# A Helical Minibinder Against a Phage Integrase

The starting design was a 73-residue, three-helix minibinder seated on a mostly helical surface of its target, a phage integrase from bacteria.

Target sequence: MTPLRQRMLEDMGIRNFAENTQLSYVQQVSAFARYFDRSPEELGPEQVRVYQSHLVQTKKLAPSSVGTATAALRFLYRVTLKRDWR

Starting design: SNEIEEERLFEVLGNLFQAIDKQAKKIKKEGNTKELRDILIKLIEKQIEVMNKVMPPEDSKPLEEQLKELKAQ

Binder helix 1 lay across the target, setting F10 among nonpolar side chains while E6 and E7 formed salt bridges with target R78 and R15. The end of helix 2, the following loop and helix 3 met the target between P63 and R86. Every structure and binding verdict here came from computation rather than experiment.

## 1. L13→K

The predicted grip of the L13→K variant loosened greatly, and no reliable pose emerged. In helix 1, L13 had rested against target A71. Lysine probably brought a charge to a spot too sheltered from water to accommodate it.

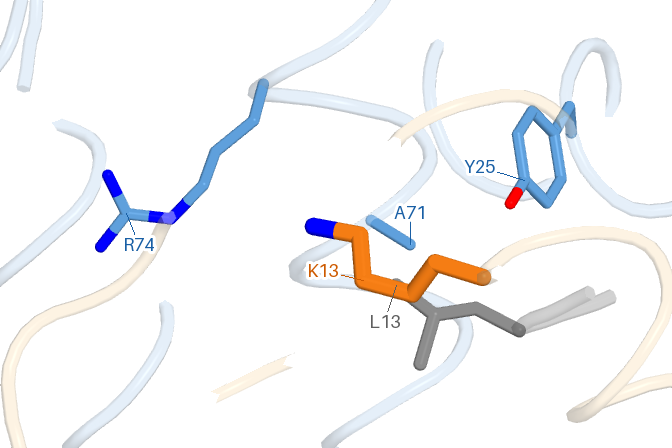
The L13→K swap beside target Y25, A71 and R74, with the old side chain gray, the new one orange and target residues blue. These views use one predicted model apiece and draw its polar contacts as dashes; a bond that most other predictions lack is treated as absent in the text.

## 2. P56→E + Q66→L

With P56→E + Q66→L, the binder was predicted to grip worse. In the loop, E56 kept proline's contacts with target R74 and R86 and added a salt bridge to the latter, while position 66 in helix 3 lost its hold on target P63. That loss or a more flexible loop may have outweighed the new bridge.

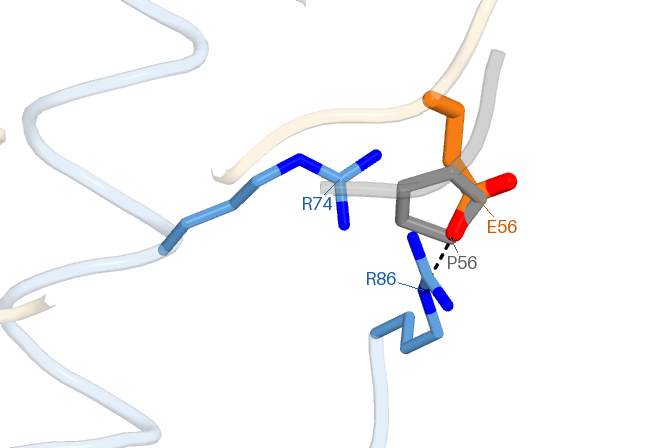
The P56→E swap beside target R74 and R86.

## 3. V54→E

The V54→E variant was expected to bind far more weakly than the current lead, still the starting design. At the end of helix 2, V54 had hydrogen-bonded to target R78 through the backbone. Glutamate could in principle do likewise, so the contacts did not explain why the variant lacked a dependable pose.

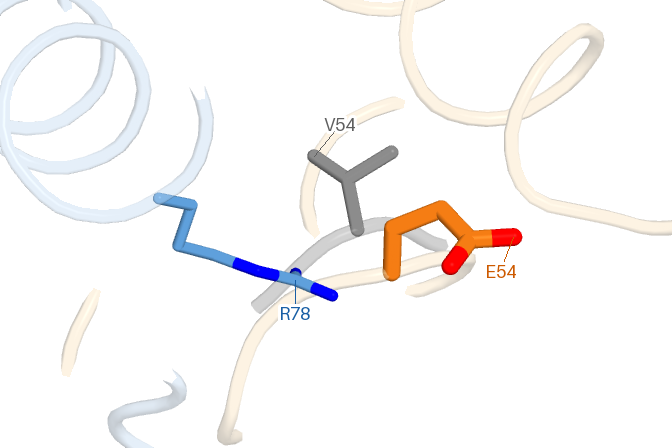
The V54→E swap beside target R78.

## 4. F10→V

The modelled grip of the F10→V variant loosened sharply, leaving its placement uncertain. Binder F10 had nestled among target F17, A71, R74, F75 and R78, with a backbone hydrogen bond to target Y25. Valine was probably too short to fill this pocket, and it also suits helices less well.

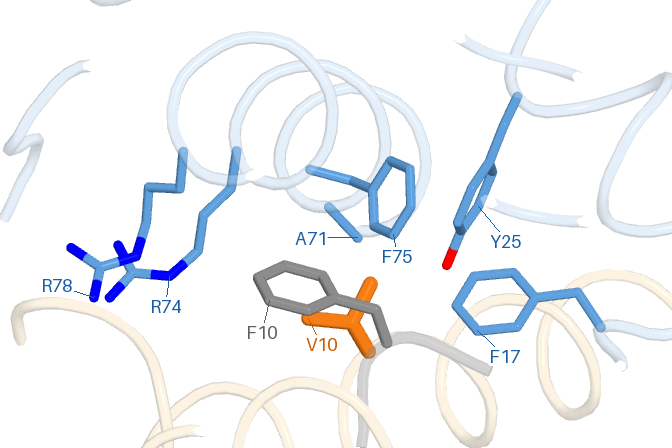
The F10→V swap among target F17, Y25, A71, R74, F75 and R78.

## 5. F10→K + E11→R

With F10→K + E11→R, computed binding was far worse, and no convincing pose remained. Binder E11 had leaned on target F17 and hydrogen-bonded to the backbone of target A18. Reversing its charge near target R15, or putting lysine into the aromatic pocket, could each have done the damage.

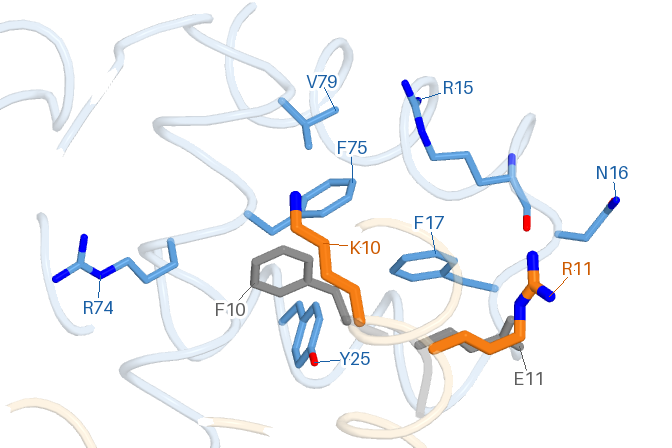
The F10→K + E11→R variant laid onto the earlier design's pose, near target R15, F17, Y25 and F75.

## 6. E11→D

The E11→D variant was predicted to bind far more strongly and became the current lead. Aspartate kept both the contact with target F17 and the hydrogen bond to the backbone of target A18, so the contacts alone did not explain the gain. Possibly the shorter side chain held its carboxylate against this target loop with less freedom to lose.

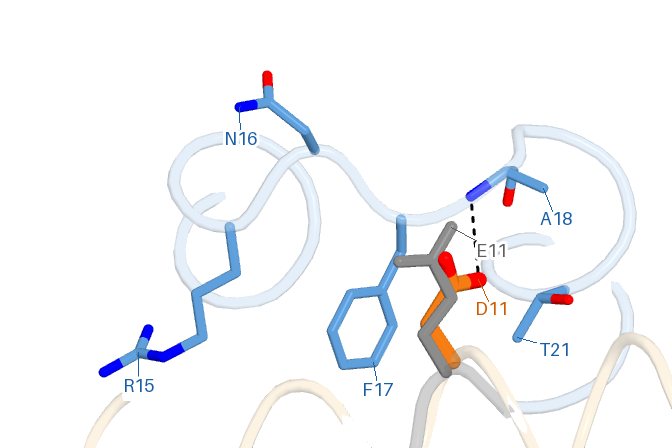
The E11→D swap beside target F17, A18 and T21.

## 7. D11→Y

The computed grip of the D11→Y variant slackened severely, with no trustworthy pose. Tyrosine replaced a compact, charged hydrogen-bond acceptor with a bulky ring, which probably could not meet the backbone of target A18 in the same way.

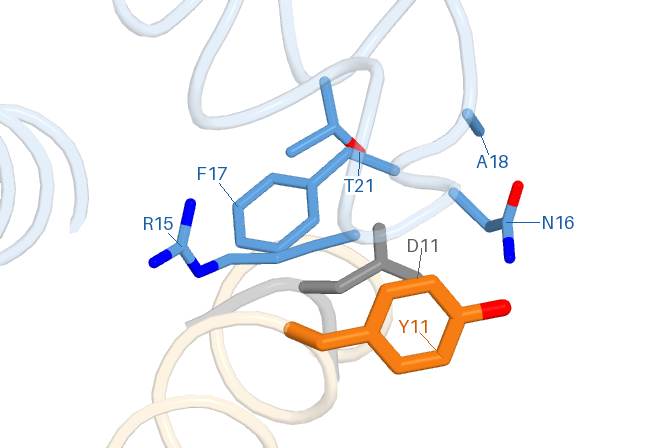
The D11→Y swap beside target F17, A18 and T21.

## 8. F10→L

With F10→L, the binder was modelled to grip far worse. Leucine still touched target F17, A71 and F75 and kept the backbone bond to target Y25, but no longer reached target R74.

That arginine changed partners, losing binder P56 and its salt bridge to D59 while gaining E6 and V54, whose backbone bond left target R78. The phenyl ring may therefore have both filled the pocket and positioned the arginine.

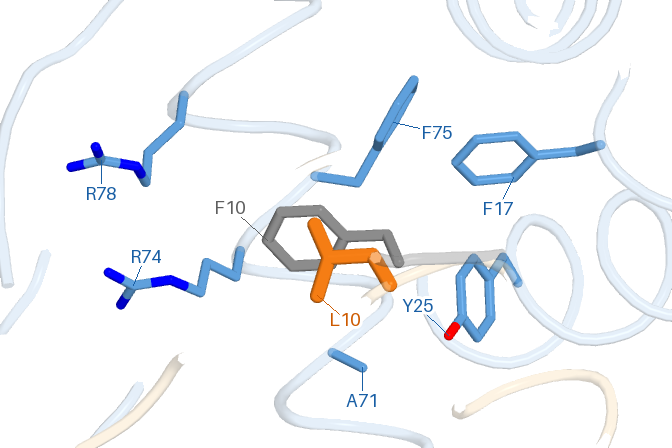
The F10→L swap among target F17, A71, R74 and F75.

## 9. D59→Y

The D59→Y variant was expected to bind more weakly than the current lead. In helix 3, D59 had made a hydrogen bond to target Q52 and a salt bridge with target R74, but tyrosine retained only its contact with target T70. Binder F17 and P56 also parted from target S64 and R74, respectively. The ring apparently could not compensate for the missing carboxylate.

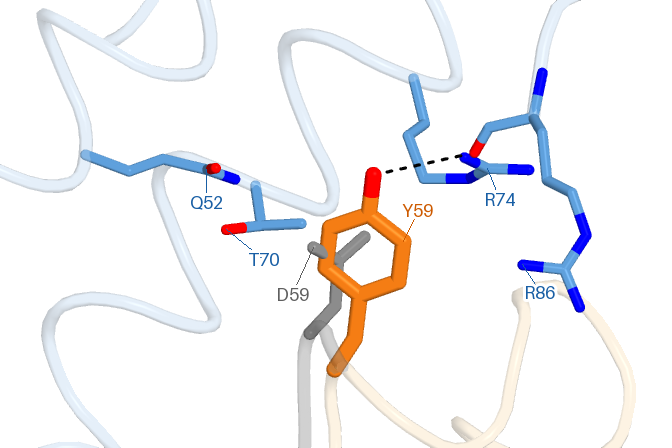
The D59→Y swap beside target Q52, T70 and R74.

## 10. D11→H

The predicted grip of the D11→H variant weakened greatly, and the binder could not be placed reliably. Histidine can accept a hydrogen bond, but its larger, mostly neutral ring seemed a poor substitute for aspartate against target F17 and A18.

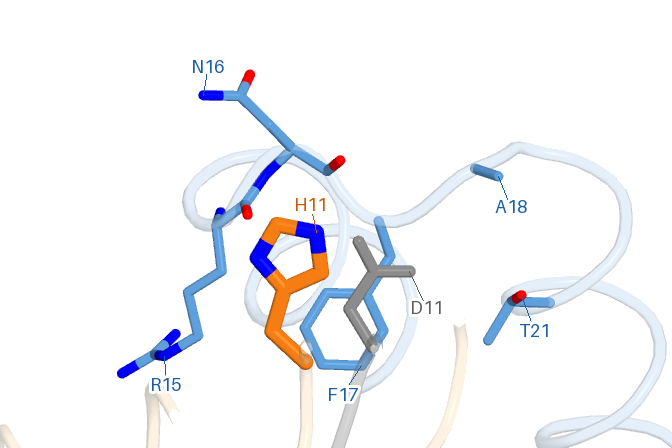
The D11→H swap beside target R15, F17 and A18.

## 11. D11→P

With D11→P, predicted binding was far worse. Proline stayed against target F17 but had no side-chain acceptor for target A18. Binder E7 stopped packing against target R15, P56 left target R74, and V54 moved its backbone bond from target R78 to R74. Proline may also have distorted helix 1, compounding the lost hydrogen bond.

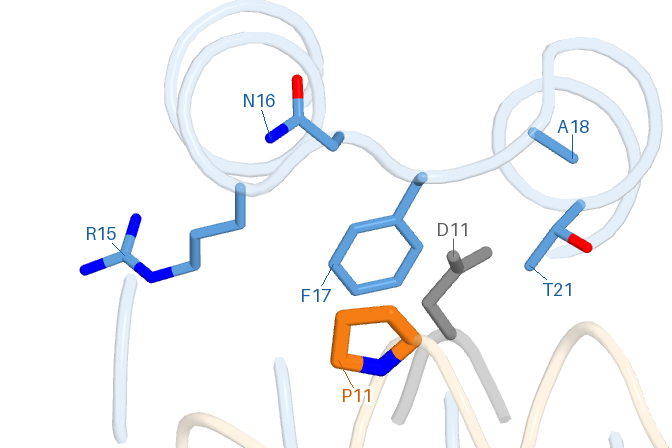
The D11→P swap beside target R15, F17 and A18.

## 12. F10→L + D59→A

The F10→L + D59→A variant was computed to bind far more weakly than the current lead. Leucine again fell short of target R74, while alanine gave up the bonds to target Q52 and R74 and merely grazed target V66, G67 and T70. Because F10→L had been very costly alone, alanine's share remained unclear.

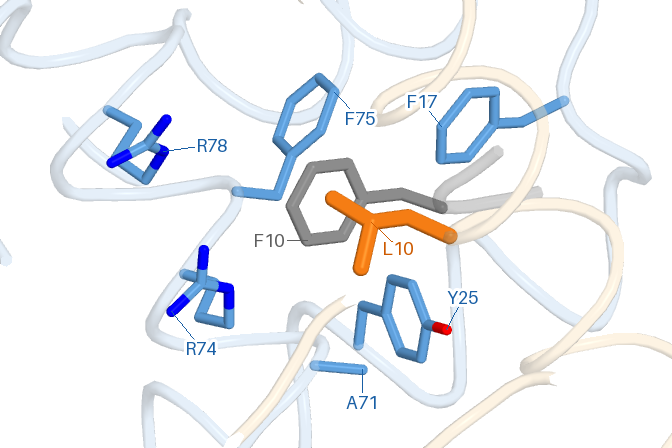
The F10→L swap among target F17, Y25, R74 and R78.

## 13. D11→F

The modelled grip of the D11→F variant loosened drastically, leaving no credible pose. Phenylalanine offered no polar group to the backbone of target A18. Together with tyrosine and histidine, it suggested that an aromatic neighbour, target F17, did not make this a site for a ring.

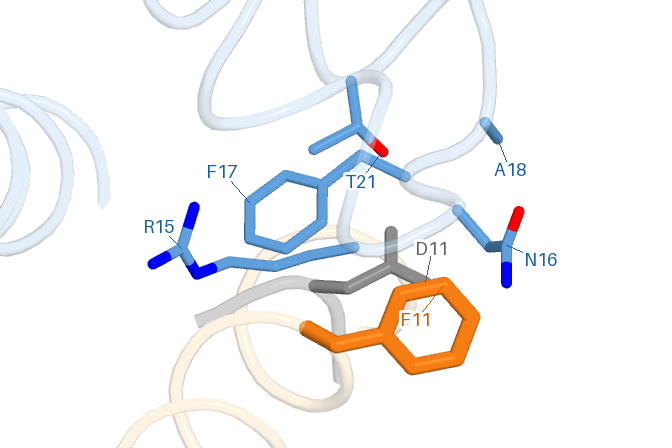
The D11→F swap beside target N16, F17 and A18.

## 14. L63→M

With L63→M, the binder was predicted to grip about the same, and the swap was not kept. This helix 3 position traded target P63 and S64 for G67, while binder F17 exchanged target S64 for Y25. The two similarly sized nonpolar side chains apparently offered equivalent packing.

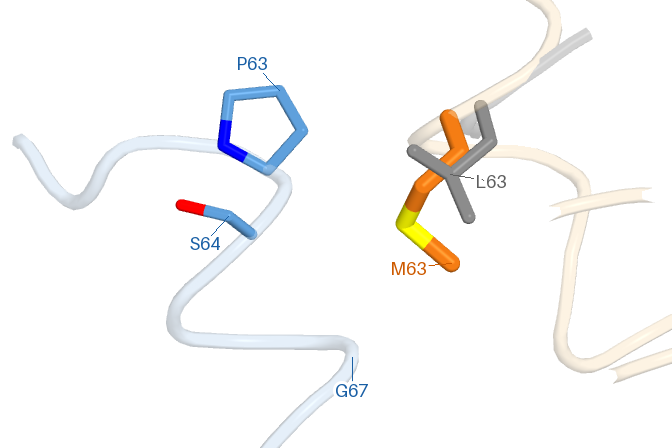
The L63→M swap beside target P63, S64 and G67.

## 15. P62→L

The P62→L variant was expected to bind more strongly, and the swap joined E11→D in the current lead. Proline had touched only target P63, whereas leucine also reached target V56. The wider nonpolar contact probably helped, and removing a proline may have steadied helix 3.

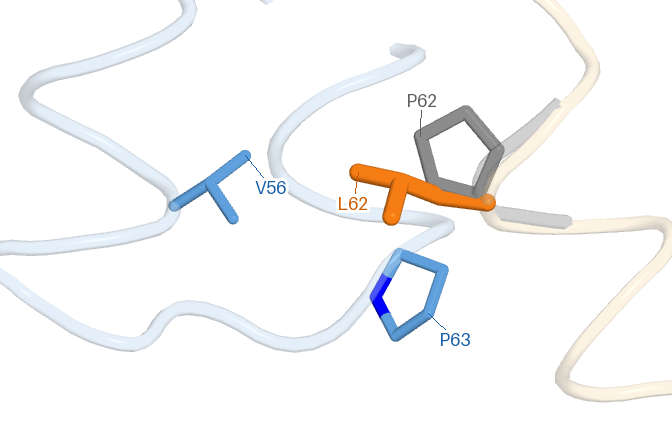
The P62→L swap beside target V56 and P63.

## 16. F10→V + F17→R

The computed grip of the F10→V + F17→R variant loosened greatly, with no dependable pose. In helix 1, binder F17 had covered target S64, G67, T68 and A71, an uncharged patch offering arginine no salt bridge. Since F10→V alone had unseated the starting design, arginine's effect could not be separated out.

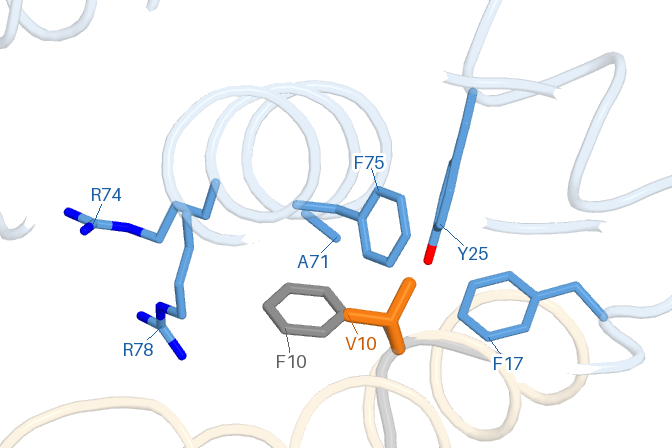
The F10→V swap, with the variant laid onto the earlier design's pose, among target F17, A71, R74 and F75.

## 17. G14→F + K61→L

With G14→F + K61→L, the binder was predicted to grip better, and both swaps entered the current lead. In helix 1, G14 had offered only a backbone hydrogen bond to target Y25, whereas phenylalanine spread over target N20, T21, S24, Y25 and T68. Binder D11 gained a hydrogen bond to target T21 and binder E6 a salt bridge with target R78, though binder R8 and L62 lost target N16 and V56.

Position 61 in helix 3 made no lasting target contact before or after. The ring filling vacant space was thus the likelier cause, although neither swap was tried alone.

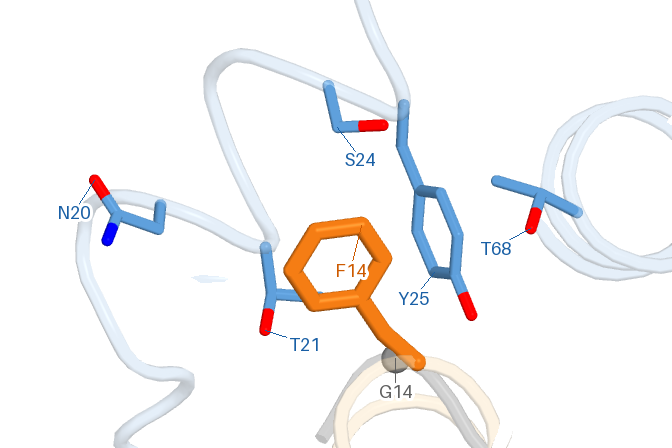
The G14→F swap among target N20, T21, S24, Y25 and T68.

## 18. F17→S + D59→S

The F17→S + D59→S variant was expected to bind more weakly than the current lead. Binder S17 replaced ring packing with hydrogen bonds to target T68 and the backbone of target S64, and binder D21 also bonded to S64. Binder S59 lost target Q52 and R74 and only brushed target T70. The new hydrogen bonds apparently did not repay the combined losses.

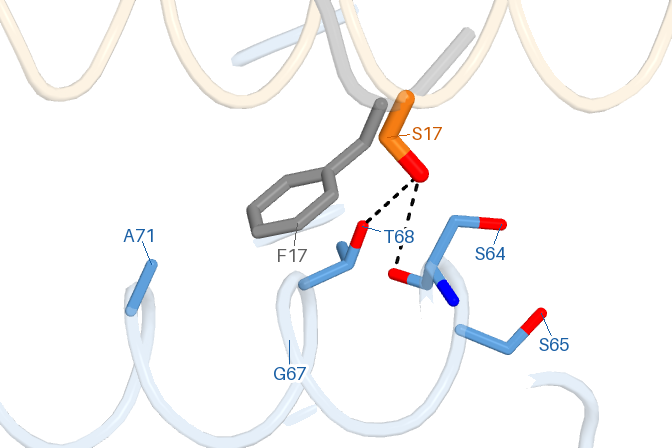
The F17→S swap beside target S64, G67 and T68.

## The final design

The best design came from trial 17 and carried E11→D + G14→F + K61→L + P62→L. It was predicted to bind far better than the start, with a confidently modelled interface.

Final sequence: SNEIEEERLFDVLFNLFQAIDKQAKKIKKEGNTKELRDILIKLIEKQIEVMNKVMPPEDSLLLEEQLKELKAQ

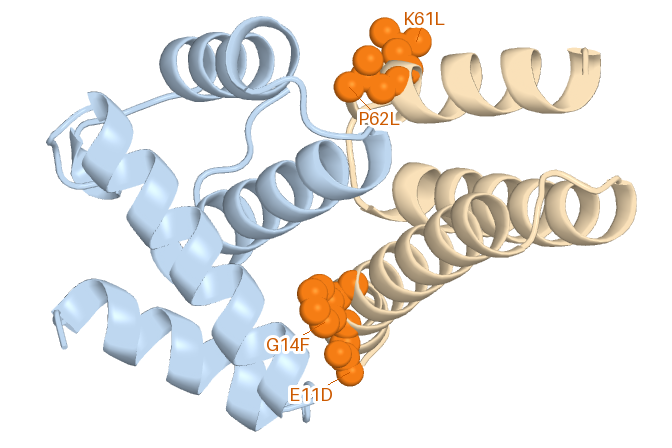
The whole final complex, with the target pale blue, the binder pale orange and side chains that differ from the start as orange spheres.

## What this target wants from a binder

Along binder helix 1, the predictions favored phenylalanine at 10 for the pocket around target F75, and aspartate at 11 for the backbone of target A18. Phenylalanines at 14 and 17 also appeared useful, though that evidence came from paired swaps. In helix 3, they favored aspartate at 59, linking target Q52 and R74, and leucine at 62 against target P63, while binder position 63 accepted leucine or methionine.

The predictions argued against smaller side chains at 10, rings or proline at 11, lysine at 13, glutamate at 54 and loss of the acid at 59.